The target, an unannotated protein from an Actinomycetales bacterium, has this sequence: MAKAYEISVWKPHVGKRADFMKNWDEIAKIFKEIGVSDIKILEGVAGKDVGHIVIIQTFKNLTDNGKINDAIGENAKVKAWMKKHAKDDFATMISHDLYADA

The starting design, an 85-residue minibinder, has this one: SEEERVRAALRFLRSQVRYFLAFFKGNISLSLIIRYLRSARLVRKFESSEEADKVIKTLTKAVREKAKDISDKQDKREVEEVLEE

Co-folded model of the target and the binder:
């Protein structure tokens, strides 16, 4: 079955890029423990995403994506992370899309 | 299969409602919430379900809440258009 990808694009608020990256480093470890196959964190260098952070999460396929997202929603470490960071105002997610290999 | 892709789209949109809108509403742009709403309506057209209806209802509420303090006229028009659909 075709691999699946979630791609999110985040615009950091002024002076908050490092704080945002630190929060993501924490949650990325938990996502990988749950079963996300790979997580890449990119900085936009040219084009529409200059100054943005692009996060690519890779899954075995669309079914696995659904299973892992359900598991993330039930995971105690994820819930604790969300509670801890609920009031953080470091970046805005301006896009979030699901893709599969053609 | 197309059925598998439609179901995956719905699960993805449900995940956005459960996680990001529940906890990080202030950190999700209005235009992204509107795109989610339009995507959920498209999914419902392909495969009508109670779950799709719930996702649409929650996203519609989120659009209304985000729209309360809009001053930009173009954004106000987009919200009005989406809510009339």
């Amino acid at each position: 079955m075709a691999k699946a990808y979630e791609i999110s694009v985040w615009k950091p608020h002024v002076g908050k890029r490092a704080d945002f990256m630190k929060n993501w480093d924490e949650i990325a470890k938990i996502f990988k423990e749950i079963g996300v196959s790979d997580i890449k964190i990119l900085e936009g260098v040219a084009g529409k995403d200059v100054g943005h952070i692009v996060i690519i999460q890779t899954f075995k396929n669309l079914t696995d994506n659904g299973k892992i997202n359900d598991a993330i929603g039930e995971n105690a470490k994820v819930k604790a992370w969300m509670k801890k960071h609920a009031k953080d105002d470091f970046a805005t997610m301006i896009s979030h899309d699901l893709y599969a290999d053609a | 299969s197309e059925e598998e892709r439609v179901r995956a789209a719905l699960r993805f949109l449900r995940s956005q409602v459960r996680y990001f809108l529940a906890f990080f509403k202030g950190n999700i742009s209005l235009s992204l919430i509107i795109r989610y709403l339009r995507s959920a309506r498209l999914v419902r057209k392909f495969e009508s379900s109670e779950e799709a209806d719930k996702v649409i209802k929650t996203l519609t509420k989120a659009v209304r809440e985000k729209a309360k303090d809009i001053s930009d006229k173009q954004d106000k028009r987009e919200v009005e258009e989406v809510l009339e659909e």

The site spans helical and strand surfaces of the target. The binder's first helix lies against target Leu62, Gly66, Asp70 and Met82, while the following loop and second helix meet the strand running from target Met93 to His96. All structures and binding effects here are computed from models, with nothing measured. Each step edits the parent sequence, meaning the best design so far, and is compared with it.

The first step combines F12Y, R14M and F24L, for a large predicted loss. In the parent's first helix, Phe12 rests against target Glu6, His96, Asp97 and Leu98, Arg14 forms a salt bridge with target Asp70, and Phe24 meets target Trp81, Met82 and Ala86. The edits add a hydroxyl, remove a charge and replace a ring. The variant cannot be placed reliably on the target, so the cause stays open.

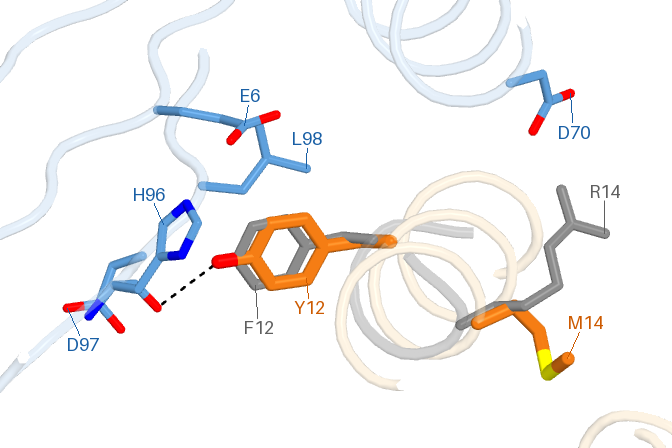
F12Y and R14M near target Glu6, Asp70 and His96, with old side chains gray, new ones orange and target residues blue. Throughout, dashed lines are the polar contacts of just the one model drawn; the discussion ignores those that don't recur across predictions.

With R11N and L32F, predicted affinity decreases. Binder Arg11 reaches from the first helix to target Gly66 and Asp70, whereas the shorter, neutral asparagine holds neither. In the second helix, Phe32 keeps leucine's contacts with target Met93, Ile94 and Ser95 and adds His96. Binder Asn27 also loses its hydrogen bonds to target Asp89 and Ala91, so several changes could contribute.

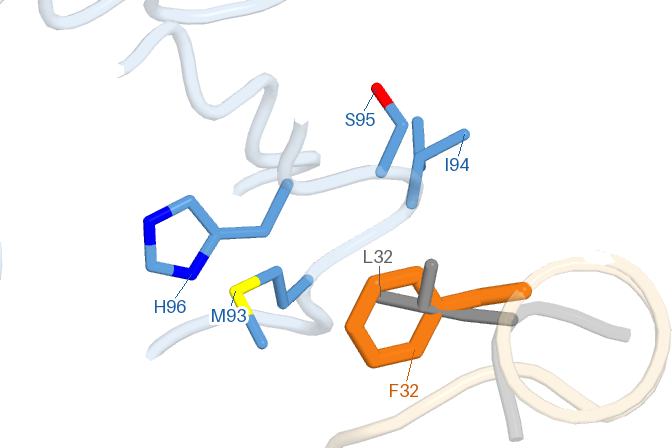
L32F beside target Met93 to His96.

Q16K and L32H leave predicted affinity about level. Binder Lys16 trades glutamine's hydrogen bond to target His96 for a salt bridge with target Glu6 and a hydrogen bond to target Asn69. Binder His32 gives up target Met93 but bonds to the His96 backbone. New polar contacts may only repay the cost of stripping water from their partners.

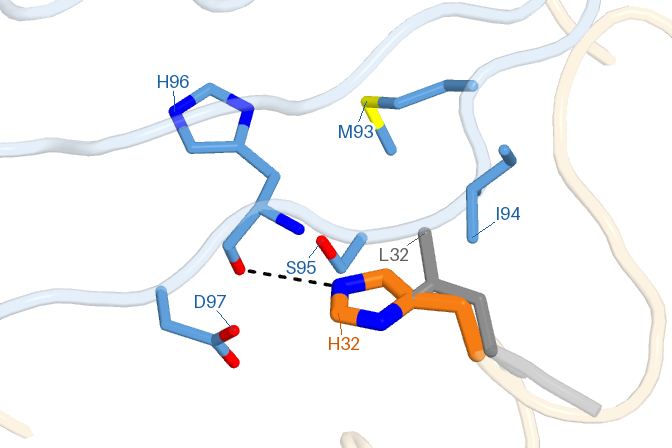
L32H beside target Met93 to Asp97.

A predicted loss follows F23Q and N27D. Binder Asn27, at the end of the first helix, hydrogen-bonds to target Asp89 and the Ala91 backbone. Aspartate loses both bonds and brings a negative charge close to Asp89, which probably repels it. Binder Gln23 still meets target Met82, though a polar amide may suit methionine less well than an aromatic ring does.

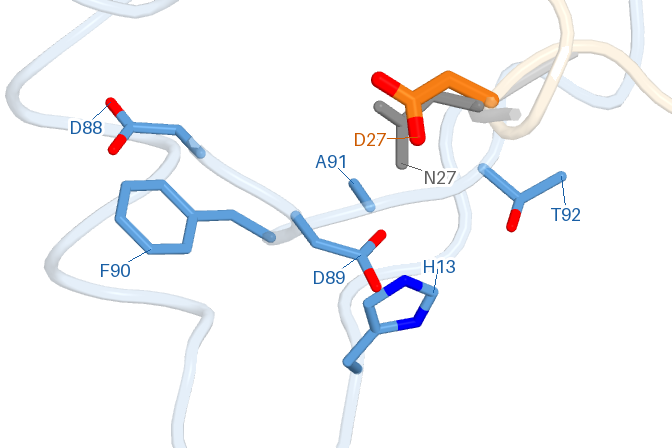
N27D near target Asp88, Asp89 and Ala91.

F20M, F23K and N27S also decrease predicted affinity. Binder Ser27 keeps the backbone hydrogen bond with target Met93 but loses asparagine's side-chain bonds. Binder Lys23 puts a charged side chain against the nonpolar target Met82, and binder Met20 loses phenylalanine's faint contact with target His96. Like the previous step, this one changes positions 23 and 27 together, so their effects remain entangled.

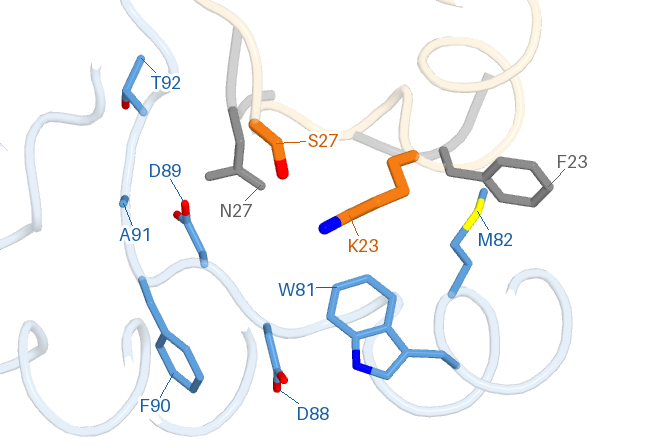
N27S and F23K with target Trp81, Met82 and Asp89.

R11M with F20L makes little predicted difference. Binder Met11 still lies against target Gly66, but without arginine's backbone hydrogen bond or its salt bridge to target Asp70. Binder Leu20 only grazes target Met93 and His96. The salt bridge therefore looks dispensable here, perhaps because a long side chain still covers the surface that glycine leaves open.

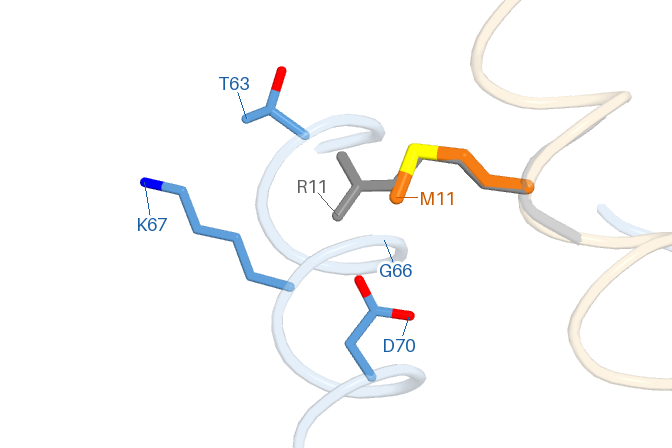
R11M near target Gly66 and Asp70.

Pairing F12I with Y36F gives a large predicted loss. Isoleucine replaces the flat ring of binder Phe12 with a branched side chain, and phenylalanine removes the hydroxyl of binder Tyr36, a second-helix residue that hydrogen-bonds to target His96. Both edits thus disturb partners of the same histidine. No dependable binding arrangement emerges, leaving no new contacts to interpret.

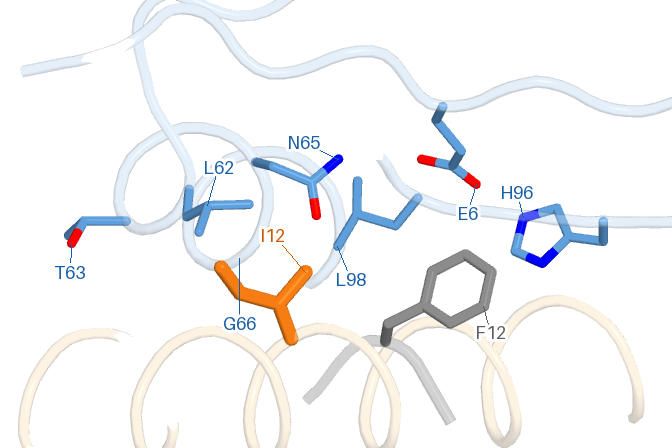
F12I among target Glu6, Leu62, His96 and Leu98.

Predicted affinity decreases with L32Y and Y36D. Binder Tyr32 bonds to the target His96 backbone but gives up target Ile94, while binder Asp36 has no lasting contact with the target. Binder Gln16 and Arg35 pick up contacts with His96, apparently too little to compensate. Either the bulk at 32 or the new charge at 36 could be responsible.

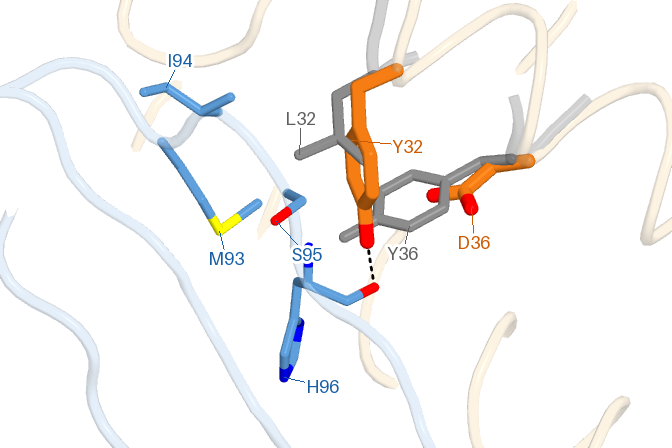
L32Y and Y36D beside target Met93 to His96.

The next step, R11V, S15Y and N27L, brings a predicted loss. Binder Val11 retains only the contact with target Gly66. Binder Tyr15, midway along the first helix, adds target Ile72 to serine's contact with Asn69. Binder Leu27 sets a hydrocarbon against the charged target Asp89 where asparagine offered a hydrogen bond, a plausible mismatch.

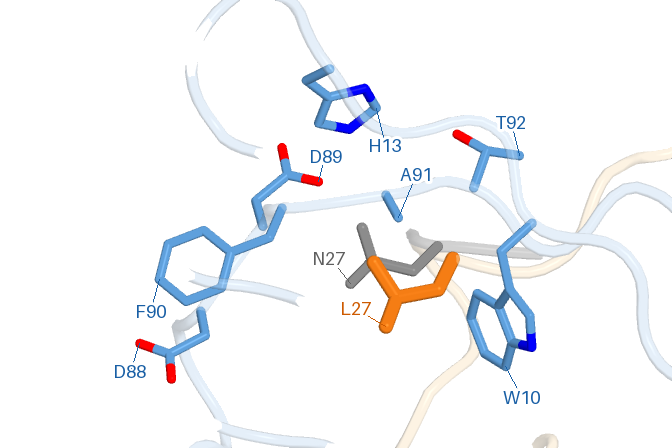
N27L near target Trp10, Asp89 and Ala91.

E4I, R14K and N27Y produce no appreciable predicted change. Binder position 4 stays at the fringe, near target Thr63, and binder Lys14 fails to keep arginine's salt bridge with target Asp70. Binder Tyr27 exchanges asparagine's side-chain bonds for contacts with target Trp10 and Asp88. Reaching the tryptophan's broad ring may offset what is lost, including the backbone bond from binder Ser29 to target Met93.

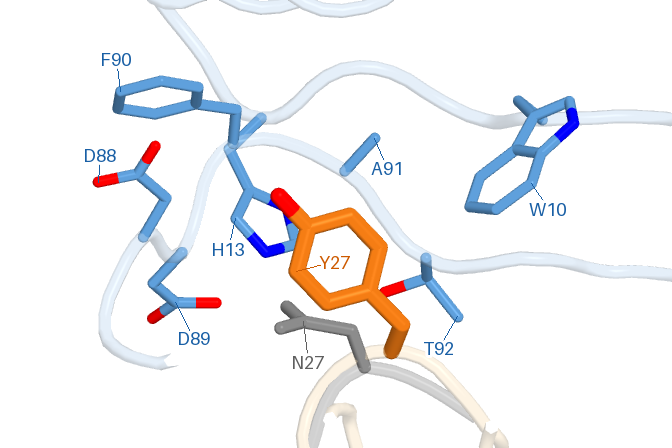
N27Y near target Trp10, Asp88 and Asp89.

Under R11H, F23I and S29I, predicted affinity decreases. Binder His11 keeps target Gly66 and replaces the Asp70 salt bridge with a hydrogen bond. Binder Ile23 still meets target Met82, and Ile29, in the binder's loop, keeps its backbone bond to target Met93 while adding Ile94. Elsewhere, binder Leu32 loses Ile94 and binder Asn27 loses its side-chain bonds. This is another loss involving Phe23, again without isolating it.

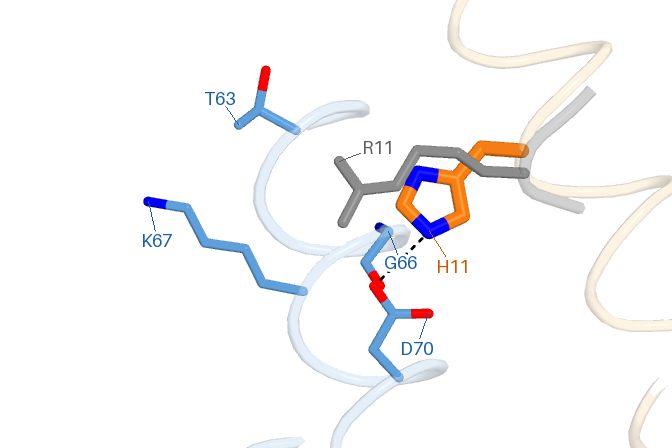
R11H near target Gly66 and Asp70.

Y19H and F24I leave the prediction essentially unchanged. Binder Tyr19 hydrogen-bonds to the backbone of target Asn69 and Gly73 and lies against Ile72 and Met82, whereas histidine merely brushes Met82. Binder Ile24 loses phenylalanine's contacts with target Trp81, Met82 and Ala86. The contacts do not explain why so much can go at so little cost, but neither original ring appears essential.

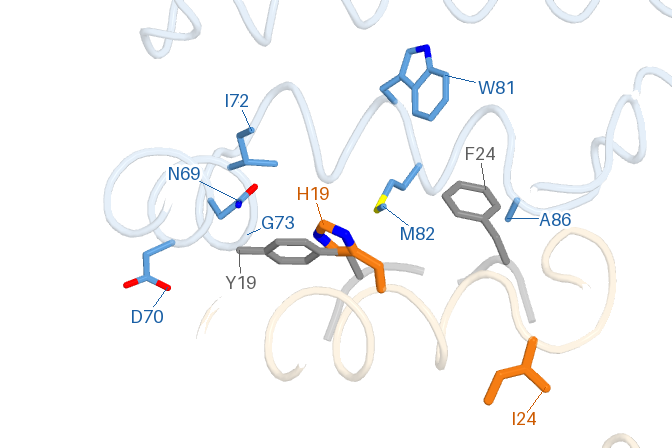
Y19H and F24I near target Asn69, Gly73, Trp81 and Met82.

Predicted affinity holds steady with I28L and Y36G. Leu28, in the binder's loop, meets target Met93 just as isoleucine does, a conservative exchange between nonpolar residues. Binder Gly36 loses the hydrogen bond to target His96, while binder Phe20 gains contact with that histidine. Since Tyr36 can go, suspicion for the large predicted loss with F12I and Y36F shifts toward position 12.

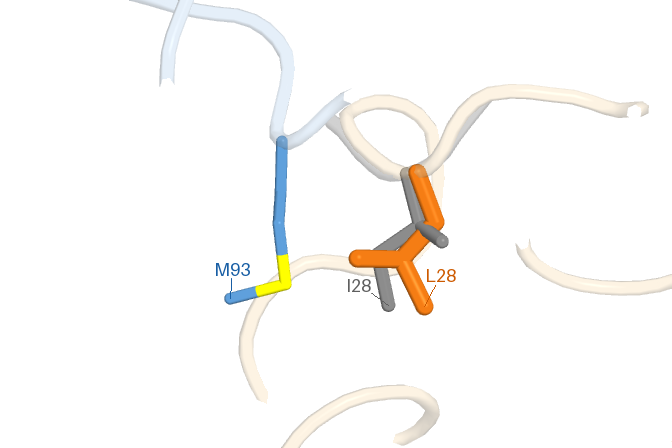
I28L beside target Met93.

R11K and F12Y together give a predicted loss. Binder Lys11 keeps the salt bridge to target Asp70 but drops the hydrogen bond to the Gly66 backbone. Binder Tyr12 keeps phenylalanine's contacts and adds hydrogen bonds to target His96 and the Asp97 backbone. Because methionine is tolerated at 11, the tyrosine is the likelier cause: its hydroxyl may cost more to accommodate than those bonds return.

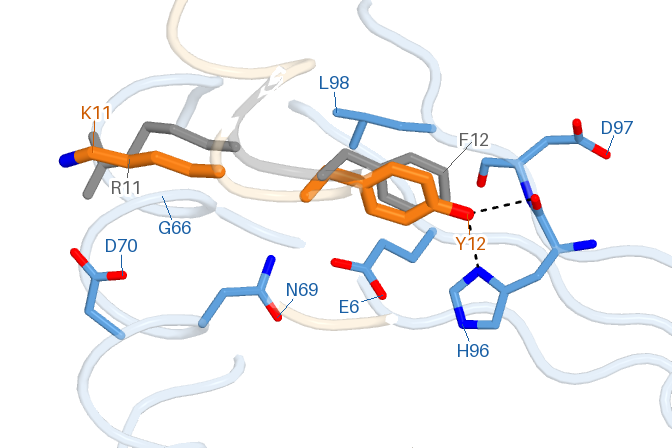
F12Y and R11K near target Glu6, Asp70, His96 and Asp97.

With L32I and T60S, predicted affinity increases. Binder Ile32 meets the same target residues as leucine, Met93, Ile94 and Ser95, and position 60 in the binder's third helix has no persistent target contact before or after. Along the first helix, Ser15 and Tyr19 gain contacts with target Asp70, while Gln16 loses its bond to target His96. A subtle reseating may explain the gain, though neither edit can claim it alone. Both carry forward into the new parent sequence.

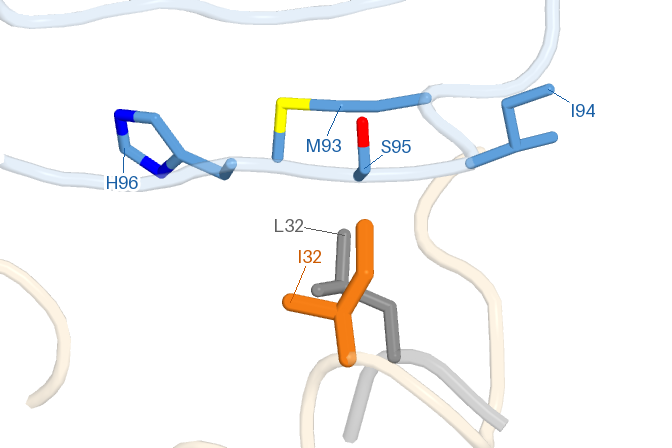
L32I beside target Met93 to His96.

F24N, N27M and I32A yield a predicted gain over that parent. There, binder Phe24 has come to rest against target Trp10, but Asn24 only skims target Met82. Binder Met27 takes up the Trp10 contact, giving up the bonds to target Asp89 and Ala91 while keeping the backbone bond with Met93. Binder Ala32 touches the strand only lightly, and binder Ser29 gains a hydrogen bond to the target Ile94 backbone. Flexible, nonpolar methionine plausibly suits the tryptophan, and alanine may let the loop settle closer. All three edits are kept.

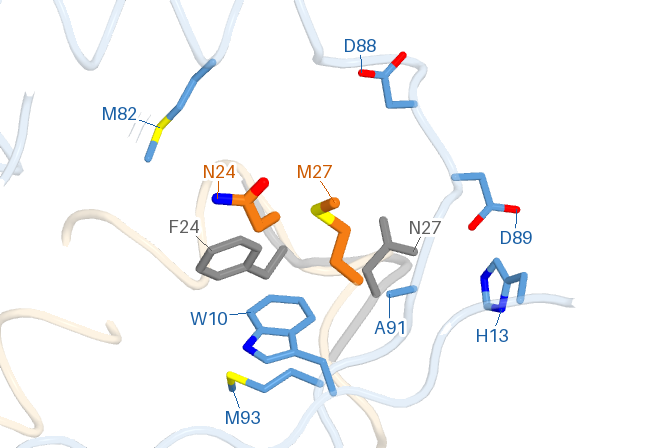
N27M and F24N near target Trp10, Met82, Asp89 and Met93.

This last design is the best overall, with a confidently modelled interface and a large predicted gain over the start. It carries F24N, N27M, L32A and T60S: SEEERVRAALRFLRSQVRYFLAFNKGMISLSAIIRYLRSARLVRKFESSEEADKVIKTLSKAVREKAKDISDKQDKREVEEVLEE

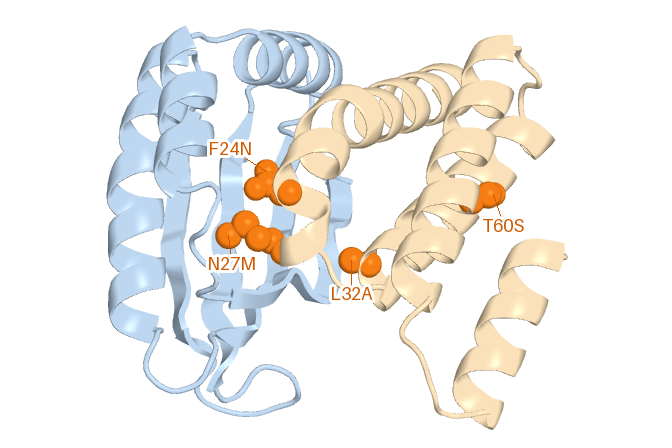
The final complex, with the target pale blue, the binder pale orange and side chains that differ from the start as orange spheres.

For this target, the predictions favor keeping binder Phe12 against target Glu6, His96 and Leu98, and binder Phe23 against target Met82. Every design replacing either has lower predicted affinity, although always with other edits present. They also favor backbone hydrogen bonds from binder positions 27 and 29 to target Met93, with a nonpolar residue at 28 beside it. Position 27 fares best with a side chain that reaches target Trp10, especially methionine, and position 32 with isoleucine or alanine.

Binder Arg11 and Arg14 complement target Asp70, and binder Tyr19 and Tyr36 hydrogen-bond to target Glu74 and His96 in the final model, but each can be replaced in some combination without a predicted loss. The changes to avoid, with the same caution about combined edits, are a hydroxyl or branched side chain at 12, loss of the ring at 23, a negative charge facing target Asp89, short side chains at 11, and phenylalanine or tyrosine at 32.